# Substitutions in a minibinder against ribosomal protein uS11c

The binder covered a surface of small ribosomal subunit protein uS11c made up of several β-strands and an adjoining arginine-bearing loop. The 72-residue minibinder faced this surface with its first two helices and the loop between them.

Target sequence: MAKAIPKKGSRGRISSRKSIRKIPKGVIHIQASFNNTIVTVTDVRGRVVSWSSAGTCGFQGTRRGTPFAAQTAAANAIRAVVDQGMQRAEVMIKGPGLGRDAALRAIRRSGILLTFVRDVTPMPHNGCRPPKKRRV

Starting binder sequence: SFARDLRNWLQRLFEYALKKSPDDLEIWEDNKEFFQGMVEELKGESADAVEEVRKAIRKVERHIARIKKANQ

The predicted pose of the binder on its target:
């Protein structure tokens, strides 16, 4: 009888829920330059989950390098991953910009446990040549 | 510059994903889609940054093709 009731995904597509994926642990990478702050969040498997920058938060010009812009960019990038259940993160900070501490403060306020904070800024002091170039 | 920092950052992301999930097609497809969104966000702001993200997308697409071929 009338049992051919279609049961194709009655409403939303299954992928819209993304199987309610939780990301309890991840990596937060902060690039704090003098002219911008970029915050990117990945999980431990290498999936990029969130990205934000001071520019994408609406700060322009020199305001993009300010501590407040960095705080805003970090908070914005983290919000999505907090909603996905992130509880722990390693932080990799690169760059000498003024927003470094502000971004870290914003991350700590979010409730994410920072298991490791690493400064990966390259040292620019490699212009000193080896002292003994030639002796003859 | 922002584009050079982004290039180095994208390279690290690519290498990290390759190390952690070299053949997980879902992760690589998700990363491609994410980078395409970054291109759209950056189009009005930095052509150099857009070019760096597009280069990363092509690297990801080549890796996806390798995974799909290996799965045949």

All structures and effects on binding were computed rather than measured, each verdict resting on how a structure prediction model rated the interface. Every variant was built from and compared with the baseline, the best design up to that point. Substitutions always refer to the binder.

(1) M38Y replaced a helix 2 methionine that lay against target W51. The substitution was predicted to be harmless but no help, and the starting design remained the baseline. The tyrosine rested on the same tryptophan, while binder W9 reached target Q31 and binder E26 formed a salt bridge with target R21. Either side chain appeared able to cover the indole ring.

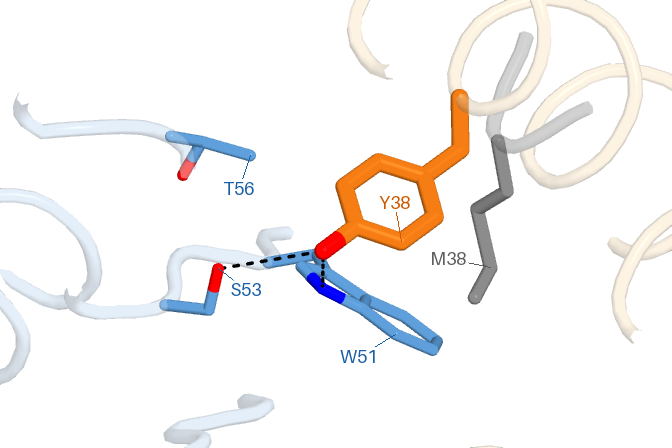
Binder substitution M38Y, with the old side chain in gray, the new one in orange and target W51, S53 and T56 in blue. The close-ups each come from a single predicted structure, whose polar contacts are dashed; the text follows the consensus of the predictions, so the two can differ.

(2) F35M exchanged a helix 2 phenylalanine that only grazed target V48. Predicted binding was essentially unchanged, and the variant was not kept. Methionine found no consistent partner on the target, suggesting that the ring had contributed little in this design. Elsewhere, binder Y16 lost its hold on target V44, while binder W9 and D30 settled against target Q31 and R47, respectively.

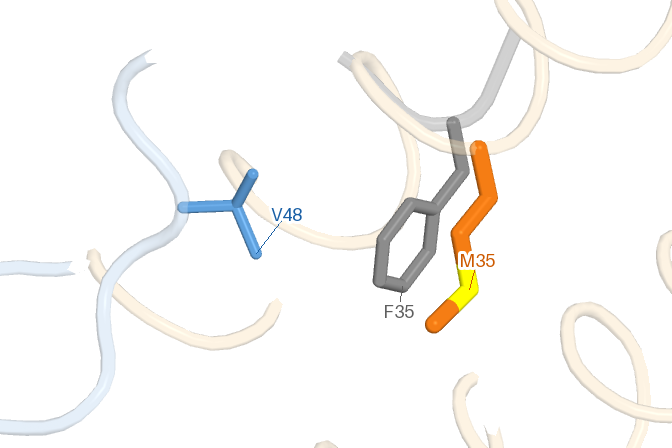
F35M in the binder, shown with target V48.

(3) S21L altered the loop between the helices, where serine made a hydrogen bond to the backbone of target R45. The variant was expected to be a weaker binder and was set aside. Leucine leaned on R45, but its side chain could not form a hydrogen bond. That loss probably outweighed the contacts gained elsewhere, including one between binder L42 and target W51.

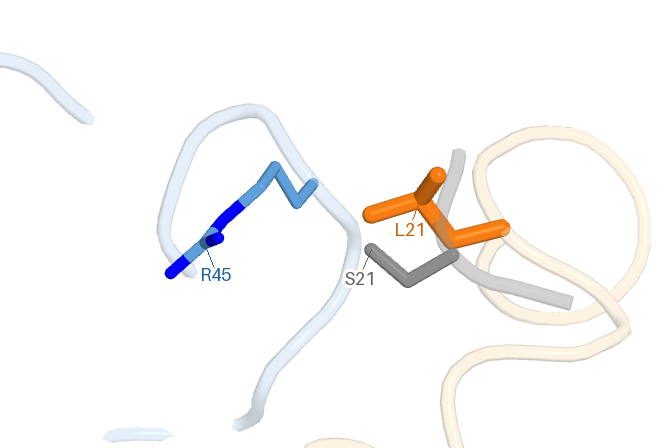
S21L beside target R45.

(4) I27Q put a polar amide in place of a helix 2 isoleucine that lay against target R45 and R47. It was predicted to be harmful and was not retained. Glutamine touched both arginines and added a hydrogen bond to the R45 backbone, so its contacts did not readily explain the result. A branched hydrocarbon may have suited the aliphatic stems of the arginines better than a flexible, well-hydrated amide.

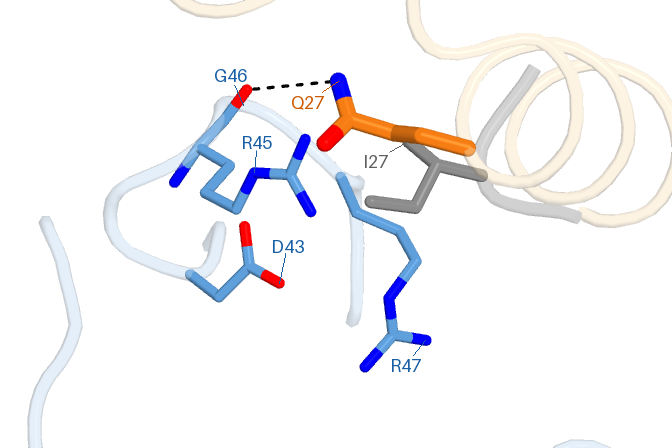
I27Q with target D43, R45, G46 and R47.

(5) S21Y introduced an aromatic ring at the loop serine that bonded to the backbone of target R45. The predicted effect was severely harmful, and the baseline stood. The binder could no longer be placed reliably on the target, leaving no contacts to interpret. Together with S21L, the result suggested that this position had little tolerance for bulk.

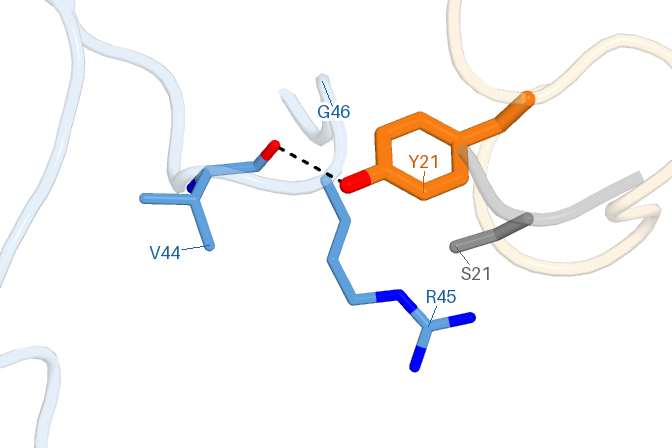
S21Y and target loop residues V44, R45 and G46.

(6) A17D+D30Y changed a helix 1 alanine that sat against target G46 and a helix 2 aspartate that formed a salt bridge with target R47. This variant was expected to be a far weaker binder and was discarded. No dependable bound arrangement emerged. Placing a carboxylate against the glycine and removing the salt bridge were both plausible causes, but their effects could not be separated.

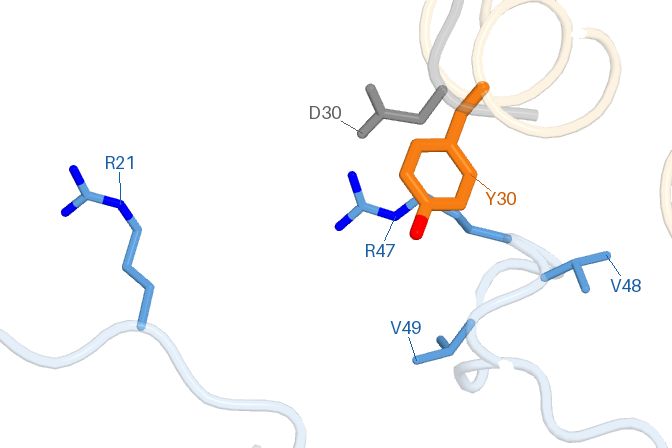
The D30Y substitution with target R21, R47, V48 and V49.

(7) Y16F removed the hydroxyl from a helix 1 tyrosine that contacted target V44 and G46 and hydrogen-bonded to the V44 backbone. The variant was expected to be a stronger binder and became the baseline. Phenylalanine kept the G46 contact but left V44 for target V27, H29 and M92, and binder D30 now also rested against target R47. Without its polar tether, the ring was apparently free to occupy a largely nonpolar patch on the strands, which may have more than repaid the lost bond.

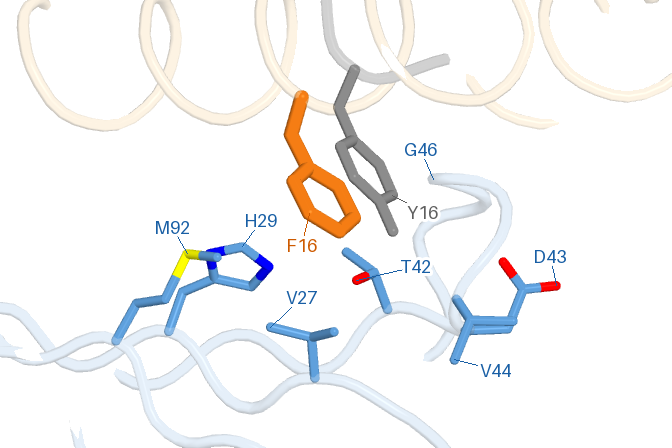
Y16F among target V27, H29, V44, G46 and M92.

(8) D30Y+E41M replaced two helix 2 acids, the first salt-bridged to target R47 and the second lying against target W51. The pair was predicted to be harmful, so the Y16F design remained the baseline. Each new side chain touched the same partner as before, but the salt bridge was gone. Its loss was the likeliest explanation, although a contribution from E41M could not be excluded.

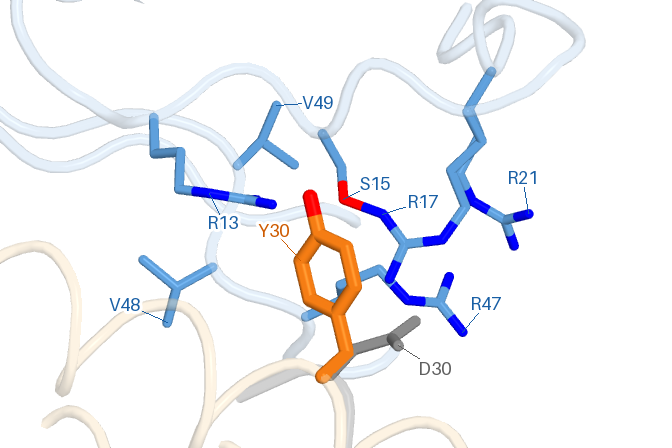
D30Y shown with target R13, R17, R21 and R47.

(9) D24H exchanged the loop aspartate that paired with the charge of target R45. The variant was expected to bind about as well as the baseline and was not adopted. Histidine made only glancing contact with the arginine. This salt bridge therefore seemed dispensable, as ion pairs exposed to water often are.

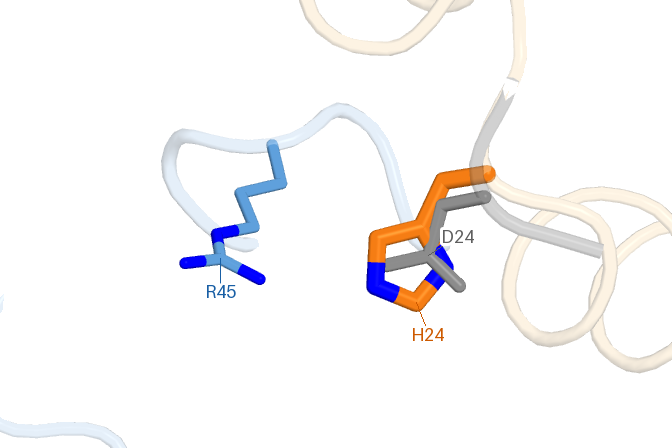
D24H next to target R45.

(10) F2M+E45I changed a helix 1 phenylalanine that contacted target N36 and I38, and a glutamate in the loop after helix 2 that had no lasting target contact. Together they were predicted to be helpful, and both joined Y16F in the baseline. Methionine lay against target G55, and isoleucine reached target T56. The new nonpolar contact may have usefully extended the interface, but neither substitution was tested alone.

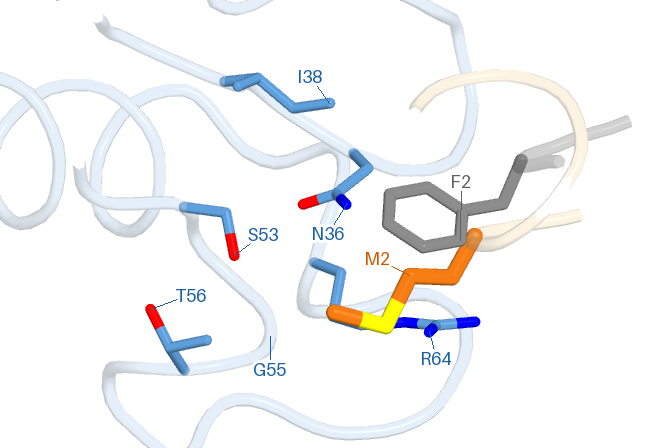
F2M with target N36, I38, G55 and T56.

(11) E33A shortened a helix 2 glutamate that did not consistently touch the target. The prediction was neutral, and the baseline was unchanged. Alanine likewise had no regular partner, as would be expected for a position outside the interface. Binder W9 traded contacts with target H29 and I30 for one with target W51, without evident consequence.

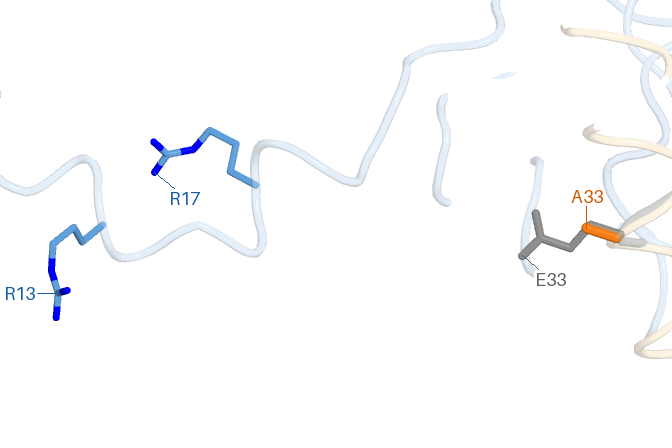
E33A shown with target R13 and R17.

(12) D5M replaced a helix 1 aspartate that hydrogen-bonded to target S33 and, through its backbone, to target Q31. A weaker binder was expected, and the aspartate stayed. Methionine preserved the backbone bond and spread across target Q31, S33, N36 and I38, but the bond to S33 disappeared and binder F16 lost contact with target M92. This mostly polar patch seemed to favor a hydrogen-bonding partner over added nonpolar surface.

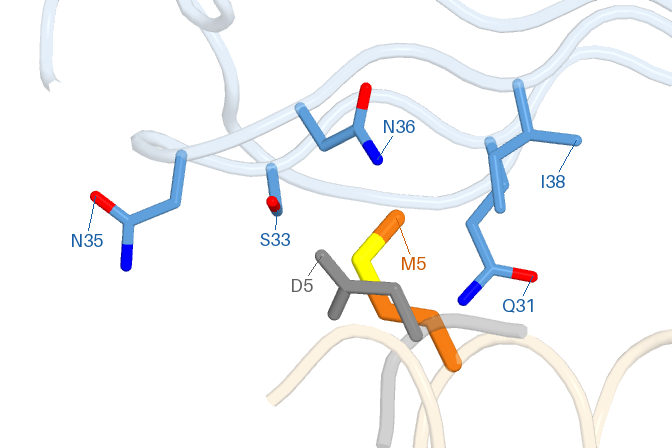
D5M among target Q31, S33, N36 and I38.

(13) K20D reversed the charge of a helix 1 lysine that ran alongside target R45. The substitution was predicted to be harmful and was dropped. Aspartate still touched the arginine but formed no salt bridge with it. The long methylene chain of lysine may have packed better, and aspartate is also generally less favorable within a helix.

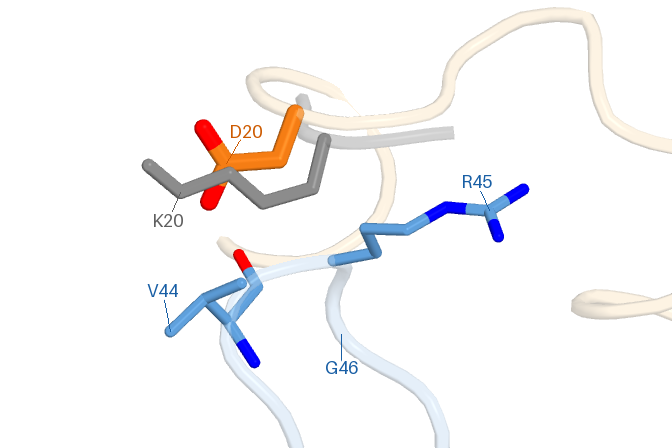
K20D with target V44, R45 and G46.

(14) N31S+I45T altered a helix 2 asparagine that hydrogen-bonded to the backbone of target G46 and V48, along with the isoleucine resting on target T56. The variant was expected to be a much weaker binder and was not pursued. Serine scarcely reached G46, threonine made no stable contact, and binder S21 lost a hydrogen bond to target R45. Serine was probably too short to bridge the two backbone sites, though losing the T56 contact may also have mattered.

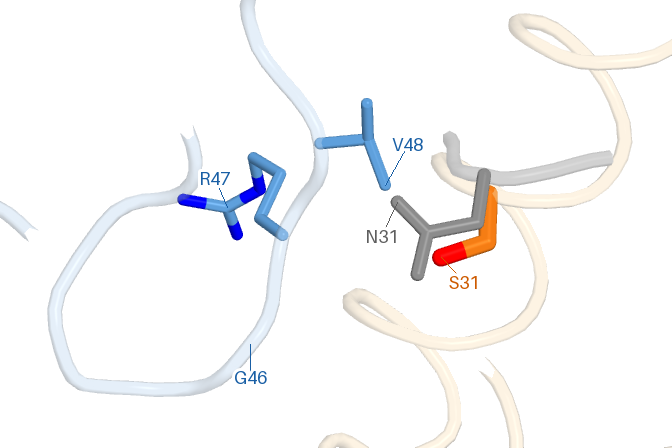
N31S beside target G46, R47 and V48.

(15) R12D+N31E placed acids at a helix 1 arginine that touched target V120 and at the asparagine bonded to target G46 and V48. The combination was predicted to be very harmful, and neither substitution was kept. Aspartate gained a salt bridge with target K94, whereas glutamate retained only the bond to the V48 backbone. Binder W9 also lost target H29 and I30, and binder S21 lost a bond to target R45. The poor showing of both N31 variants pointed to a need for its amide, which can both donate and accept hydrogen bonds, although each carried a second substitution.

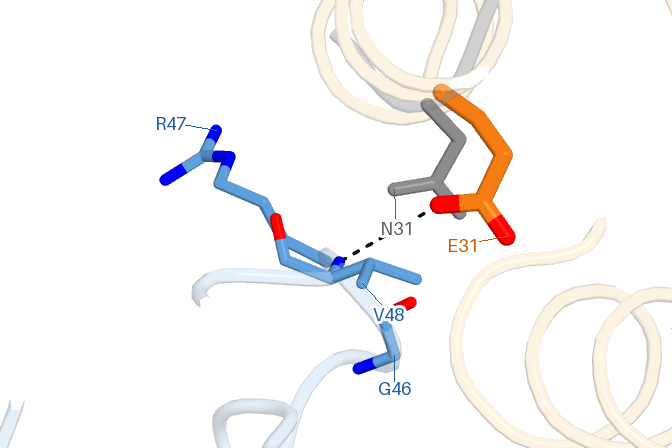
N31E and target G46, R47 and V48.

(16) S21W+F35V enlarged the loop serine, by now hydrogen-bonded to both the backbone and side chain of target R45, and trimmed the phenylalanine that brushed target V48. A far weaker binder was expected, and the baseline was retained. The modelled complex was too uncertain for contacts to be assigned. Tryptophan was the more likely cause, given the other bulky replacements of S21 and the neutral F35M, but F35V was not examined separately.

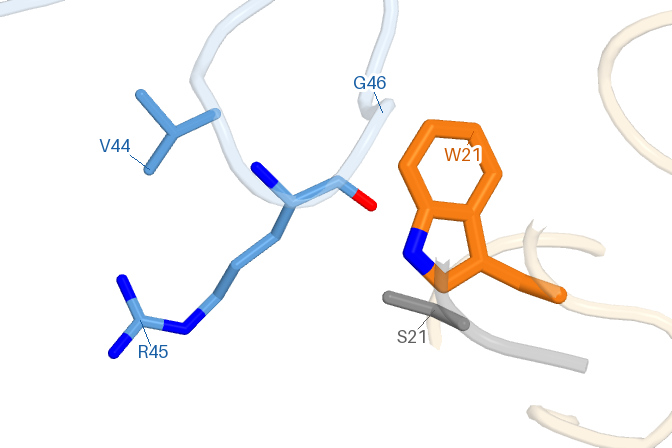
S21W with target V44, R45 and G46.

(17) M2Y+L13I changed two helix 1 residues, the methionine against target G55 and a leucine against target H29 and T40. The pair was predicted to be harmless, with no gain to carry forward. Tyrosine contacted target N36 and hydrogen-bonded to target S53, while isoleucine kept both of the leucine's partners. Both sites appeared to accept these alternatives, unless opposing effects had cancelled.

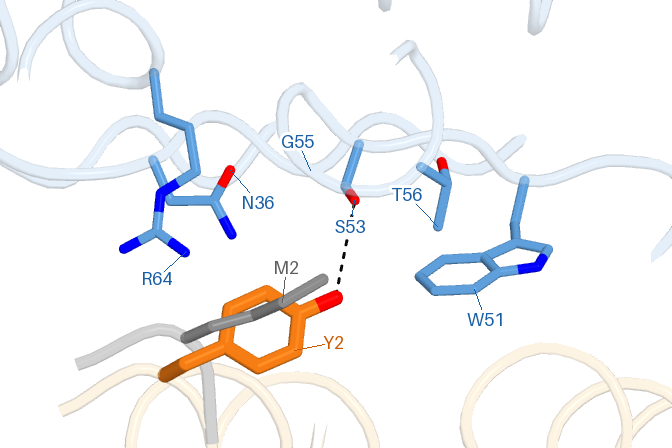
M2Y shown with target N36, S53 and G55.

(18) W9T put a small side chain in place of a helix 1 tryptophan that covered target H29, I30, Q31, I38 and T40 and hydrogen-bonded to T40. The substitution was predicted to be helpful and entered the baseline. Threonine only skimmed Q31, I38 and T40. Binder F35 now rested on target V48, and binder D5 lost its backbone bond to target Q31. The contacts alone did not explain the improvement, though removing the bulky indole may have let the helices sit more comfortably on the strands.

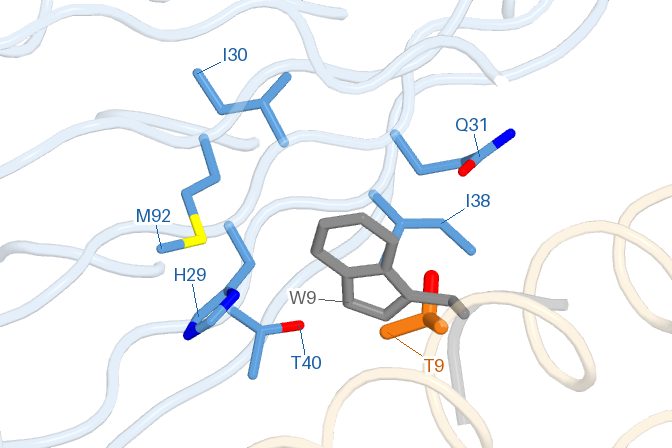
W9T among target H29, I30, Q31, I38 and T40.

The best design overall was F2M+W9T+Y16F+E45I. It was expected to be a far stronger binder than the starting design, and its interface was predicted with confidence.

Final binder sequence: SMARDLRNTLQRLFEFALKKSPDDLEIWEDNKEFFQGMVEELKGISADAVEEVRKAIRKVERHIARIKKANQ

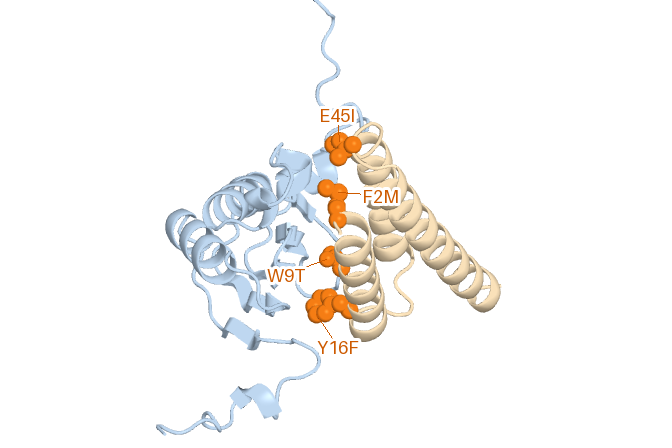
The whole final complex, with the target in pale blue, the binder in pale orange and side chains that differ from the start as orange spheres.

The predictions favored a binder that held the target loop from R45 to V48 with compact polar side chains. Binder S21 bonded to target R45, and binder N31 to the backbone of target G46 and V48, and every variant altering either was expected to bind more weakly. Around them, the preferred binder residues were a long lysine at 20 and a nonpolar isoleucine at 27 against the target arginines. Paired substitutions also suggested keeping a small residue at binder position 17, facing target G46, and an acid at 30, facing target R47.

On the strands, the predictions favored mainly nonpolar coverage: binder F16 without a hydroxyl on target V27 and H29, an aliphatic residue at 13 on target H29 and T40, and threonine rather than tryptophan at 9. Binder F34, M38 and L42 covered target W51, while binder D5 suited the polar patch at target S33. Binder M2 and I45 were favored as a pair, with the isoleucine still touching target T56 in the final complex. The changes to avoid were bulk at binder position 21, glutamine at 27, aspartate at 20, methionine at 5 and probably the loss of the asparagine at 31.